# Fitting a helical minibinder to lumazine synthase

The site on 6,7-dimethyl-8-ribityllumazine synthase poses a problem of mixed chemistry. Its helices, strand and loops present hydrocarbon, charged side chains and backbone polar groups close together, and a binder that covers them has to make up for the water it displaces. All structures and changes in binding described here come from computation, and none has been measured.

Target sequence: MTTLGLVVAEFNRPITEQMEQEALEAAQAAGAEVYETVRVPGAYDAPLAADRLARLEAVDAVAVIGTVITGDTDHDQVITDATAQRLSDVSLERDTPVTLGVTGPGMSAAEARERVENAGKAVDGALDLVDQLPDPVSDAASDSEPDPDSDS

Starting binder: SAEQAGLTPLEKRLFRILKTGLRNHYDYRVDLFKRENPDASPAAIAAEEARQDREIVAFVRRKIAERRAR

Structure prediction before any mutation:
Amino acid sequence: MTTLGLVVAEFNRPITEQMEQEALEAAQAAGAEVYETVRVPGAYDAPLAADRLARLEAVDAVAVIGTVITGDTDHDQVITDATAQRLSDVSLERDTPVTLGVTGPGMSAAEARERVENAGKAVDGALDLVDQLPDPVSDAASDSEPDPDSDS
Amino acid sequence: SAEQAGLTPLEKRLFRILKTGLRNHYDYRVDLFKRENPDASPAAIAAEEARQDREIVAFVRRKIAERRAR
């Protein structure tokens, strides 16, 4: 059974509540367990939470969800770009899939509501990676390279 | 694929992990482009999608190269 850690950035709570439900439904549909959910105020706080979850032996992958709606677009872009870089560093350091399901910045509330399913896609992407990628120690056992993002 | 050229099997694994993890973030950059360019043609949108794909690939390859050097 694949076990997921979930980070929910609570800024824009009504929309992020819908995103959390999409994430939980996606995990349930895949037969995955959500081991722990860490709630943080905003996307800036997500890398620390993801790192703590990825250090847990029970957690196979982490999905980060949230939304950044139009307000201060220059500041929001810097924060979301930095968050994506730090989450990538967590993923490499912990050898754990970490998917970024944060939508924005620069969205209206309506656009963000139209994209709540991105939380489920982030969960699906994380679970697919766990299923398709062998343990790094056993990587030499692969005799072919399936490439689902290939030029097919 | 060409974007994974020269990567070891382990590095191809890491490439897929990072690119998948960042997918939504880079897709959002295309959405920002559309908002800032409401009259953009389908061709202009496709060009921006390709540009963002090149940026995510470059970022991921840089992270993998930094790891290789350690």
């Amino acid at each position: 059974m694949t076990t997921l850690g979930l980070v929910v950035a609570e800024f824009n709570r009504p929309i992020t509540e819908q995103m959390e439900q999409e994430a939980l439904e996606a995990a349930q549909a895949a037969g995955a367990e959500v081991y722990e959910t860490v709630r943080v105020p905003g996307a800036y706080d997500a890398p620390l939470a993801a790192d703590r979850l990825a250090r847990l032996e029970a957690v196979d992958a982490v999905a980060v969800i949230g939304t950044v709606i139009t307000g201060d677009t220059d500041h929001d872009q810097v924060i979301t770009d930095a968050t994506a870089q730090r989450l990538s560093d967590v993923s490499l350091e912990r050898d754990t899939p970490v998917t970024l399901g944060v939508t924005g910045p620069g969205m209206s509330a309506a656009e963000a509501r139209e994209r709540v399913e991105n939380a489920g896609k982030a969960v699906d992407g994380a679970l697919d990676l766990v299923d398709q990628l062998p343990d790094p120690v056993s990587d030499a056992a692969s005799d072919s390279e399936p490439d689902p993002d290939s030029d097919s | 694929s060409a974007e994974q050229a020269g990567l070891t099997p382990l590095e191809k694994r890491l490439f897929r992990i990072l690119k998948t993890g960042l997918r939504n973030h880079y897709d959002y950059r295309v959405d920002l482009f559309k908002r800032e360019n409401p009259d953009a043609s389908p061709a202009a949108i496709a060009a921006e999608e390709a540009r963002q794909d090149r940026e995510i690939v470059a970022f991921v390859r840089r992270k993998i190269a930094e790891r290789r050097a350690r």

The binder has 70 residues, and every residue named here with a higher number belongs to the target. Its first helix runs across the site, while its second meets the target helix bearing Gln85, Asp89 and Leu92. Each mutant is made from and compared with the reference, the best design so far, which at first is the starting binder.

## 1. Leu18Phe + Phe59Asp

Leu18Phe + Phe59Asp is computed to be about neutral, so the reference stands. On the first helix, Phe18 keeps the leucine's contact with target Ser88 but loses Leu92. On the second, Asp59 replaces packing against Gln85 and Ser88 with a hydrogen bond to Gln85. The binder shifts, and the polar gain may offset the lost packing.

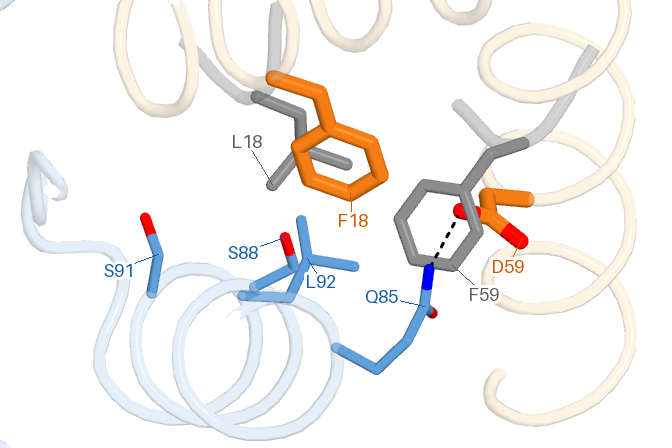
Leu18Phe + Phe59Asp beside target Gln85, Ser88 and Leu92, with old side chains gray, new ones orange and target residues blue. Throughout, dashed lines are the polar contacts of just the one model drawn; the description keeps to bonds found in a majority of the models.

## 2. Leu10Gln + Leu18Met + Asn24Asp

Leu10Gln + Leu18Met + Asn24Asp is computed to be unfavorable and is dropped. In the reference, Leu10 grazes target Pro136, Leu18 rests on Ser88 and Leu92, and Asn24 hydrogen-bonds to the Leu100 backbone. Aspartate lacks the amide's donor group, which could matter, but the mutant cannot be placed reliably enough to tell.

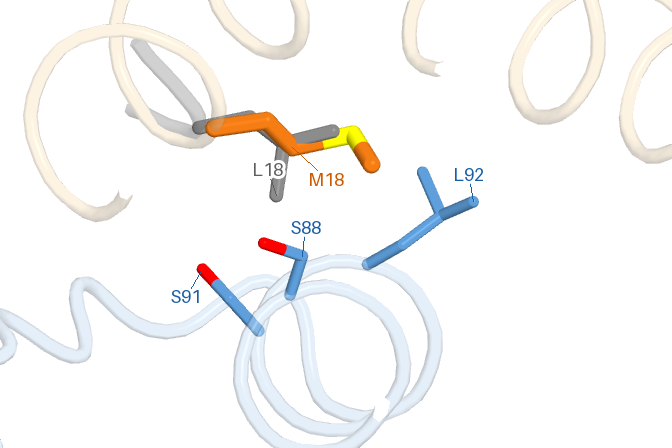
Leu18Met beside target Ser88, Ser91 and Leu92.

## 3. Pro9Glu + Arg13Ile

Computed to be favorable, Pro9Glu + Arg13Ile becomes the reference. Position 9 has no lasting target contact either way. Ile13 gives up arginine's salt bridge to target Asp95 and only brushes Leu133 and Pro134, so local contacts do not explain the gain. The binder does move, bringing Leu22 onto Leu100 and Phe59 onto Asp89 and Leu92, which may compensate.

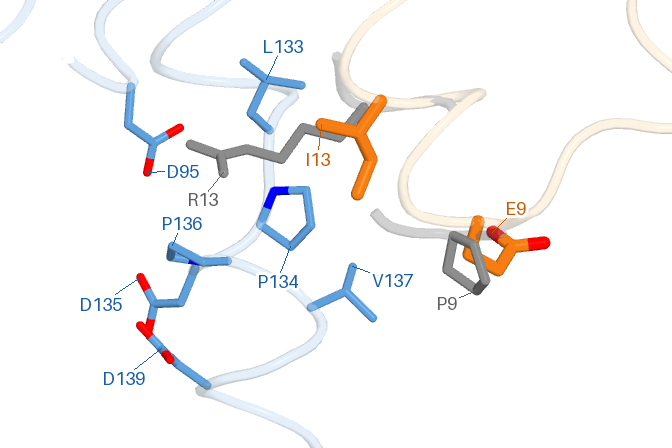
Pro9Glu + Arg13Ile with target Asp95, Leu133, Pro134 and Pro136.

## 4. Gly21Val + Arg29Glu

Gly21Val + Arg29Glu is computed to be strongly unfavorable, and no trustworthy complex emerges. Binder Gly21 comes close enough to target Leu100 for their backbones to hydrogen-bond, probably leaving little room for a branched side chain. Arg29 pairs with target Asp81, which glutamate would be expected to repel. Either edit could be responsible.

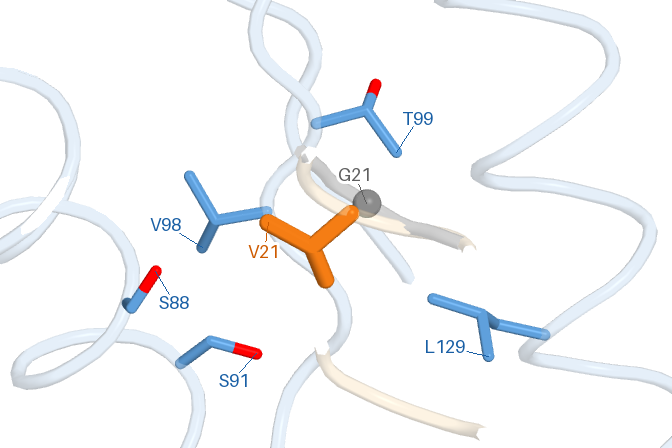
Gly21Val among target Ser88, Ser91, Val98, Thr99 and Leu129.

## 5. Ile13Arg + Leu14His + Phe59Asn

Ile13Arg + Leu14His + Phe59Asn is computed to be strongly favorable and is carried forward, along with Glu9. The restored Arg13 again forms a salt bridge with target Asp95 and bonds to the Pro134 backbone. His14 lies against Leu92, as leucine does, and adds a hydrogen bond to Asp95. Asn59 exchanges aromatic packing for a hydrogen bond to Gln85.

In the shifted complex, binder His25 also regains its bond to Asp81. Better polar pairing is a plausible reason for the gain, although no single edit can be credited.

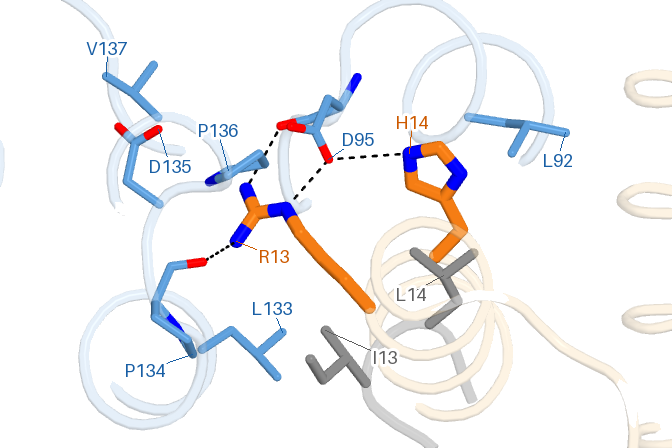
Ile13Arg + Leu14His near target Leu92, Asp95, Pro134 and Pro136.

## 6. Lys19Asn + Arg67Asn

The effect of Lys19Asn + Arg67Asn is computed to be unfavorable. Neither residue at position 19 engages the target consistently. Arg67, late in the second helix, lays its chain along target Leu92 and pairs with Glu93, whereas the short, neutral asparagine scarcely reaches Glu93. That loss is a likely contributor, though the binder also shifts.

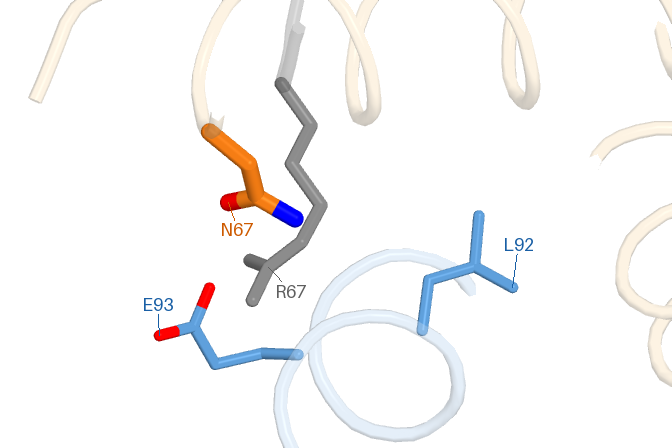
Arg67Asn opposite target Leu92 and Glu93.

## 7. Asn59Thr + Arg67Val

Asn59Thr + Arg67Val is computed to be unfavorable by a wide margin. Thr59 loses the hydrogen bond to target Gln85, and Val67 loses the Glu93 salt bridge while only skimming Leu92. Both new residues are beta-branched and tend to suit helices poorly, so the second helix may suffer in stability as well as in reach.

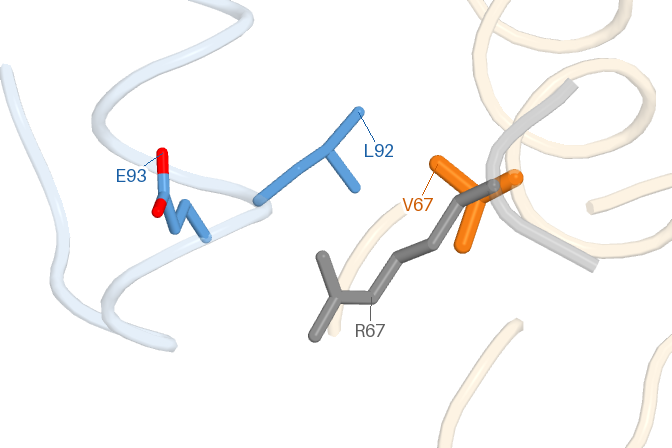
Arg67Val opposite target Leu92 and Glu93.

## 8. Lys12Ile + Arg70Tyr

For Lys12Ile + Arg70Tyr, the change is computed to be strongly unfavorable. Neither position, one in the first helix and one at the C terminus, holds a persistent target contact before or after. The binder moves, its Tyr26 leaving target Asp81 and Gln85 and its Tyr28 leaving Gln77, but the contacts do not reveal why.

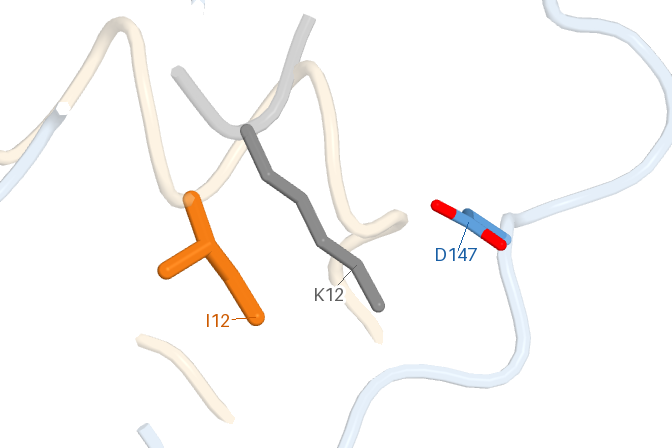
Lys12Ile with target Asp147.

## 9. Arg16Asp + Tyr26Phe

Arg16Asp + Tyr26Phe is computed to be markedly unfavorable. Arg16 leans on target Leu133, while Asp16 only grazes Leu129 and adds negative charge against an already acidic protein. Tyr26 contacts Asp81 and hydrogen-bonds to Gln85, and phenylalanine, lacking the hydroxyl, holds neither. Binder Tyr28 also loses Gln77 and Asp81, so the cost may be spread along the helix.

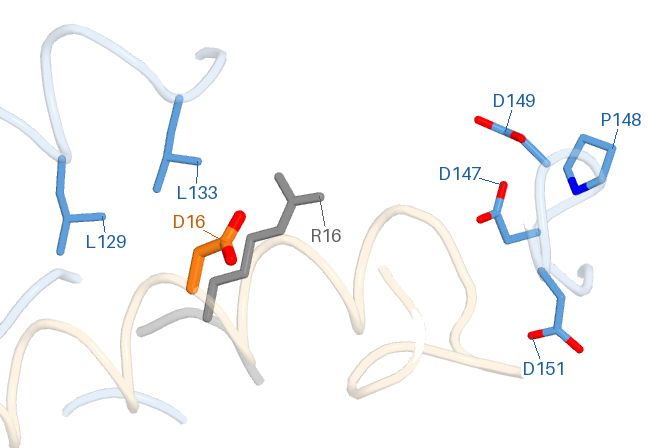
Arg16Asp with target Leu129, Leu133, Asp147, Asp149 and Asp151.

## 10. Leu10Arg + Tyr26Glu

Together, Leu10Arg + Tyr26Glu are computed to be strongly unfavorable. Where leucine makes only glancing contacts, Arg10 reaches Ser142 and forms a salt bridge with Asp143 in the target's tail. Glu26, however, abandons Asp81 and Gln85, perhaps repelled by the aspartate. A charge pair with a probably mobile tail may be worth little against that loss.

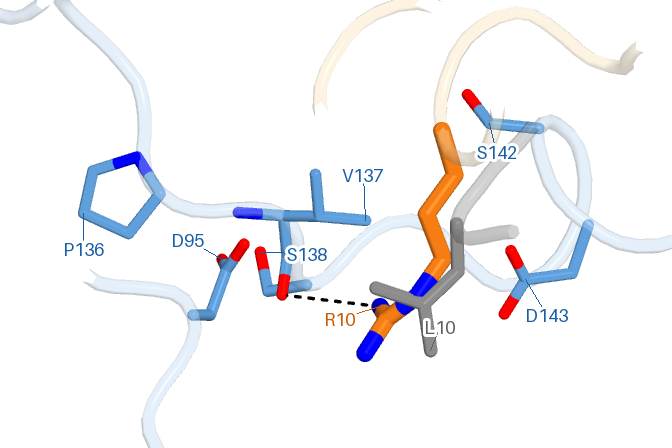
Leu10Arg near target Asp95, Pro136, Ser142 and Asp143.

## 11. Lys12Ile + Lys19Arg + Arg29Trp

Lys12Ile + Lys19Arg + Arg29Trp is computed to be highly unfavorable. Positions 12 and 19 remain without firm target contacts. Trp29 rests against target Gln77 in place of the salt bridge to Asp81, and binder Tyr26 again loses its partners. The missing charge pair is a tempting explanation, but Lys12Ile is shared with mutant 8 and could be costly itself.

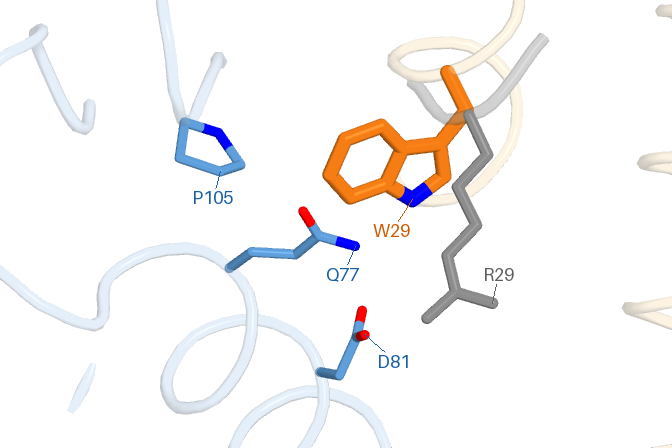
Arg29Trp beside target Gln77, Asp81 and Pro105.

## 12. Gln4His + Arg23Pro

Gln4His + Arg23Pro is computed to be strongly unfavorable and yields no dependable binding geometry. Neither original residue has a regular partner on the target. Position 23, though, lies in the middle of the first helix, where proline would remove a backbone hydrogen bond and could bend the segment carrying Gly21 and His25.

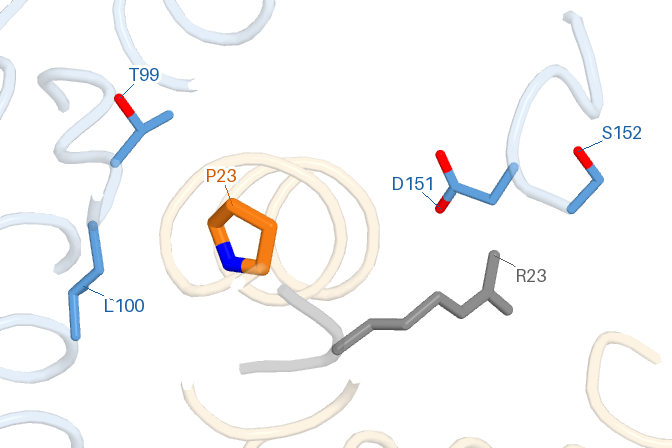
Arg23Pro laid onto the reference's pose, with target Thr99 and Leu100.

## 13. Asn24Leu + Tyr28Asn

Asn24Leu + Tyr28Asn is computed to be favorable and replaces mutant 5 as the reference. Leu24 surrenders a hydrogen bond to the target Leu100 backbone and settles against Lys121 and Ala122, whose aliphatic portions suit a leucine. Asn28 trades tyrosine's contacts with Gln77, Asp81 and Pro105 for hydrogen bonds to the loop backbone at Val102 and Gly104.

Binder Thr20 now meets Gly125, and Gly21 bonds to Leu100 again, while Tyr26 comes off Asp81. The helix may simply sit better, but the two edits' contributions cannot be separated.

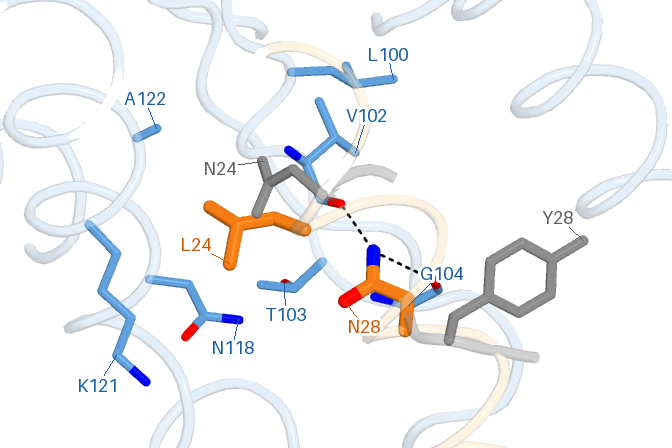
Asn24Leu + Tyr28Asn with target Leu100, Val102, Gly104, Lys121 and Ala122.

## 14. Leu22Phe + Arg29Leu + Asp31Arg

The combination Leu22Phe + Arg29Leu + Asp31Arg is computed to be very unfavorable. Phe22 keeps target Ala84 and adds Ser88. Leu29 touches Gln77 and Pro105 but cannot pair with Asp81. Arg31 finds Met107 and Glu111, yet puts a positive charge beside Arg115, the aspartate's former partner. The new contacts apparently fail to repay the two salt bridges given up.

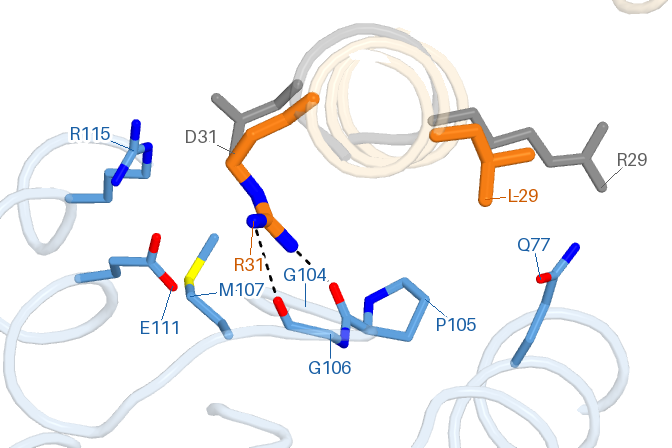
Arg29Leu + Asp31Arg near target Gln77, Pro105, Met107, Glu111 and Arg115.

## 15. Glu3Asp + Lys63Arg

Glu3Asp + Lys63Arg is computed to be unfavorable, although both charges are preserved. Position 3 stays clear of the interface. Arg63 retains a bond to target Gln85 and the salt bridge to Asp89, but loses lysine's packing and backbone bond at Gln85. Binder Asn59 loses its bond to Gln85 and Arg67 its bridge to Glu93, suggesting that the bulkier guanidinium disturbs its neighbors.

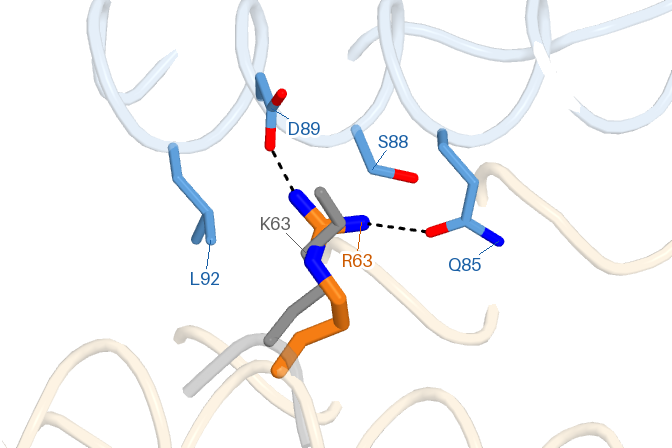
Lys63Arg facing target Gln85, Ser88, Asp89 and Leu92.

## 16. His25Phe + Arg67Leu

His25Phe + Arg67Leu is computed to be unfavorable, leaving the reference unchanged. Phe25 occupies histidine's place among target Thr80, Asp81, Ala84 and Leu100 but cannot hydrogen-bond to Asp81. Leu67 loses both Leu92 and Glu93. Each edit removes a polar interaction with an acidic residue, and either could account for the result.

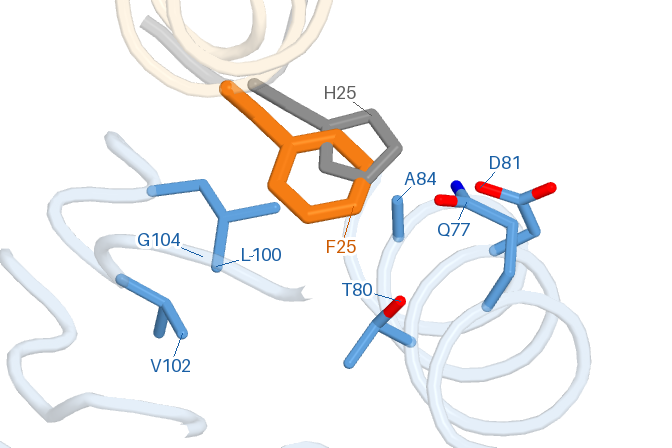
His25Phe among target Thr80, Asp81, Ala84 and Leu100.

## The resulting design and what the target wants

The best design is mutant 13, computed to be strongly favorable relative to the start. It carries Pro9Glu + Leu14His + Asn24Leu + Tyr28Asn + Phe59Asn.

Final binder: SAEQAGLTELEKRHFRILKTGLRLHYDNRVDLFKRENPDASPAAIAAEEARQDREIVANVRRKIAERRAR

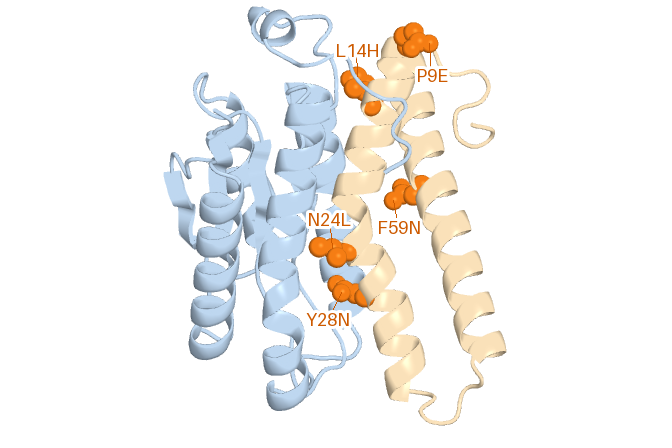
The final complex, with the target pale blue, the binder pale orange and side chains that differ from the start as orange spheres.

Because every mutant combines edits, preferences at single positions remain inferences. The predictions favor a first helix with a largely aliphatic center: Ile17 against target Leu133, Leu18 against Ser88 and Leu92, Thr20 against Gly125 and Leu129, Leu22 against Ala84, and Leu24 against Lys121 and Ala122. Among them, Gly21 allows a close approach to the target strand.

Around that center, they favor polar side chains matched to specific partners. Binder Arg13 and His14 serve target Asp95, although one improved mutant does without the arginine. His25 and Arg29 serve Asp81, Asn28 bonds to the loop backbone, and Asp31 pairs with Arg115. On the second helix, the amide of Asn59 and the long cations Lys63 and Arg67 follow target Gln85, Asp89 and Glu93.

Predicted binding suffers in mutants that remove the positive charge at 29 or 67, reverse the charge at 31, enlarge 21 or 63, or put proline in the middle of the first helix. It also suffers whenever Lys12 or Tyr26 is replaced, so both are best kept, even though neither is among the main contacts of the final complex.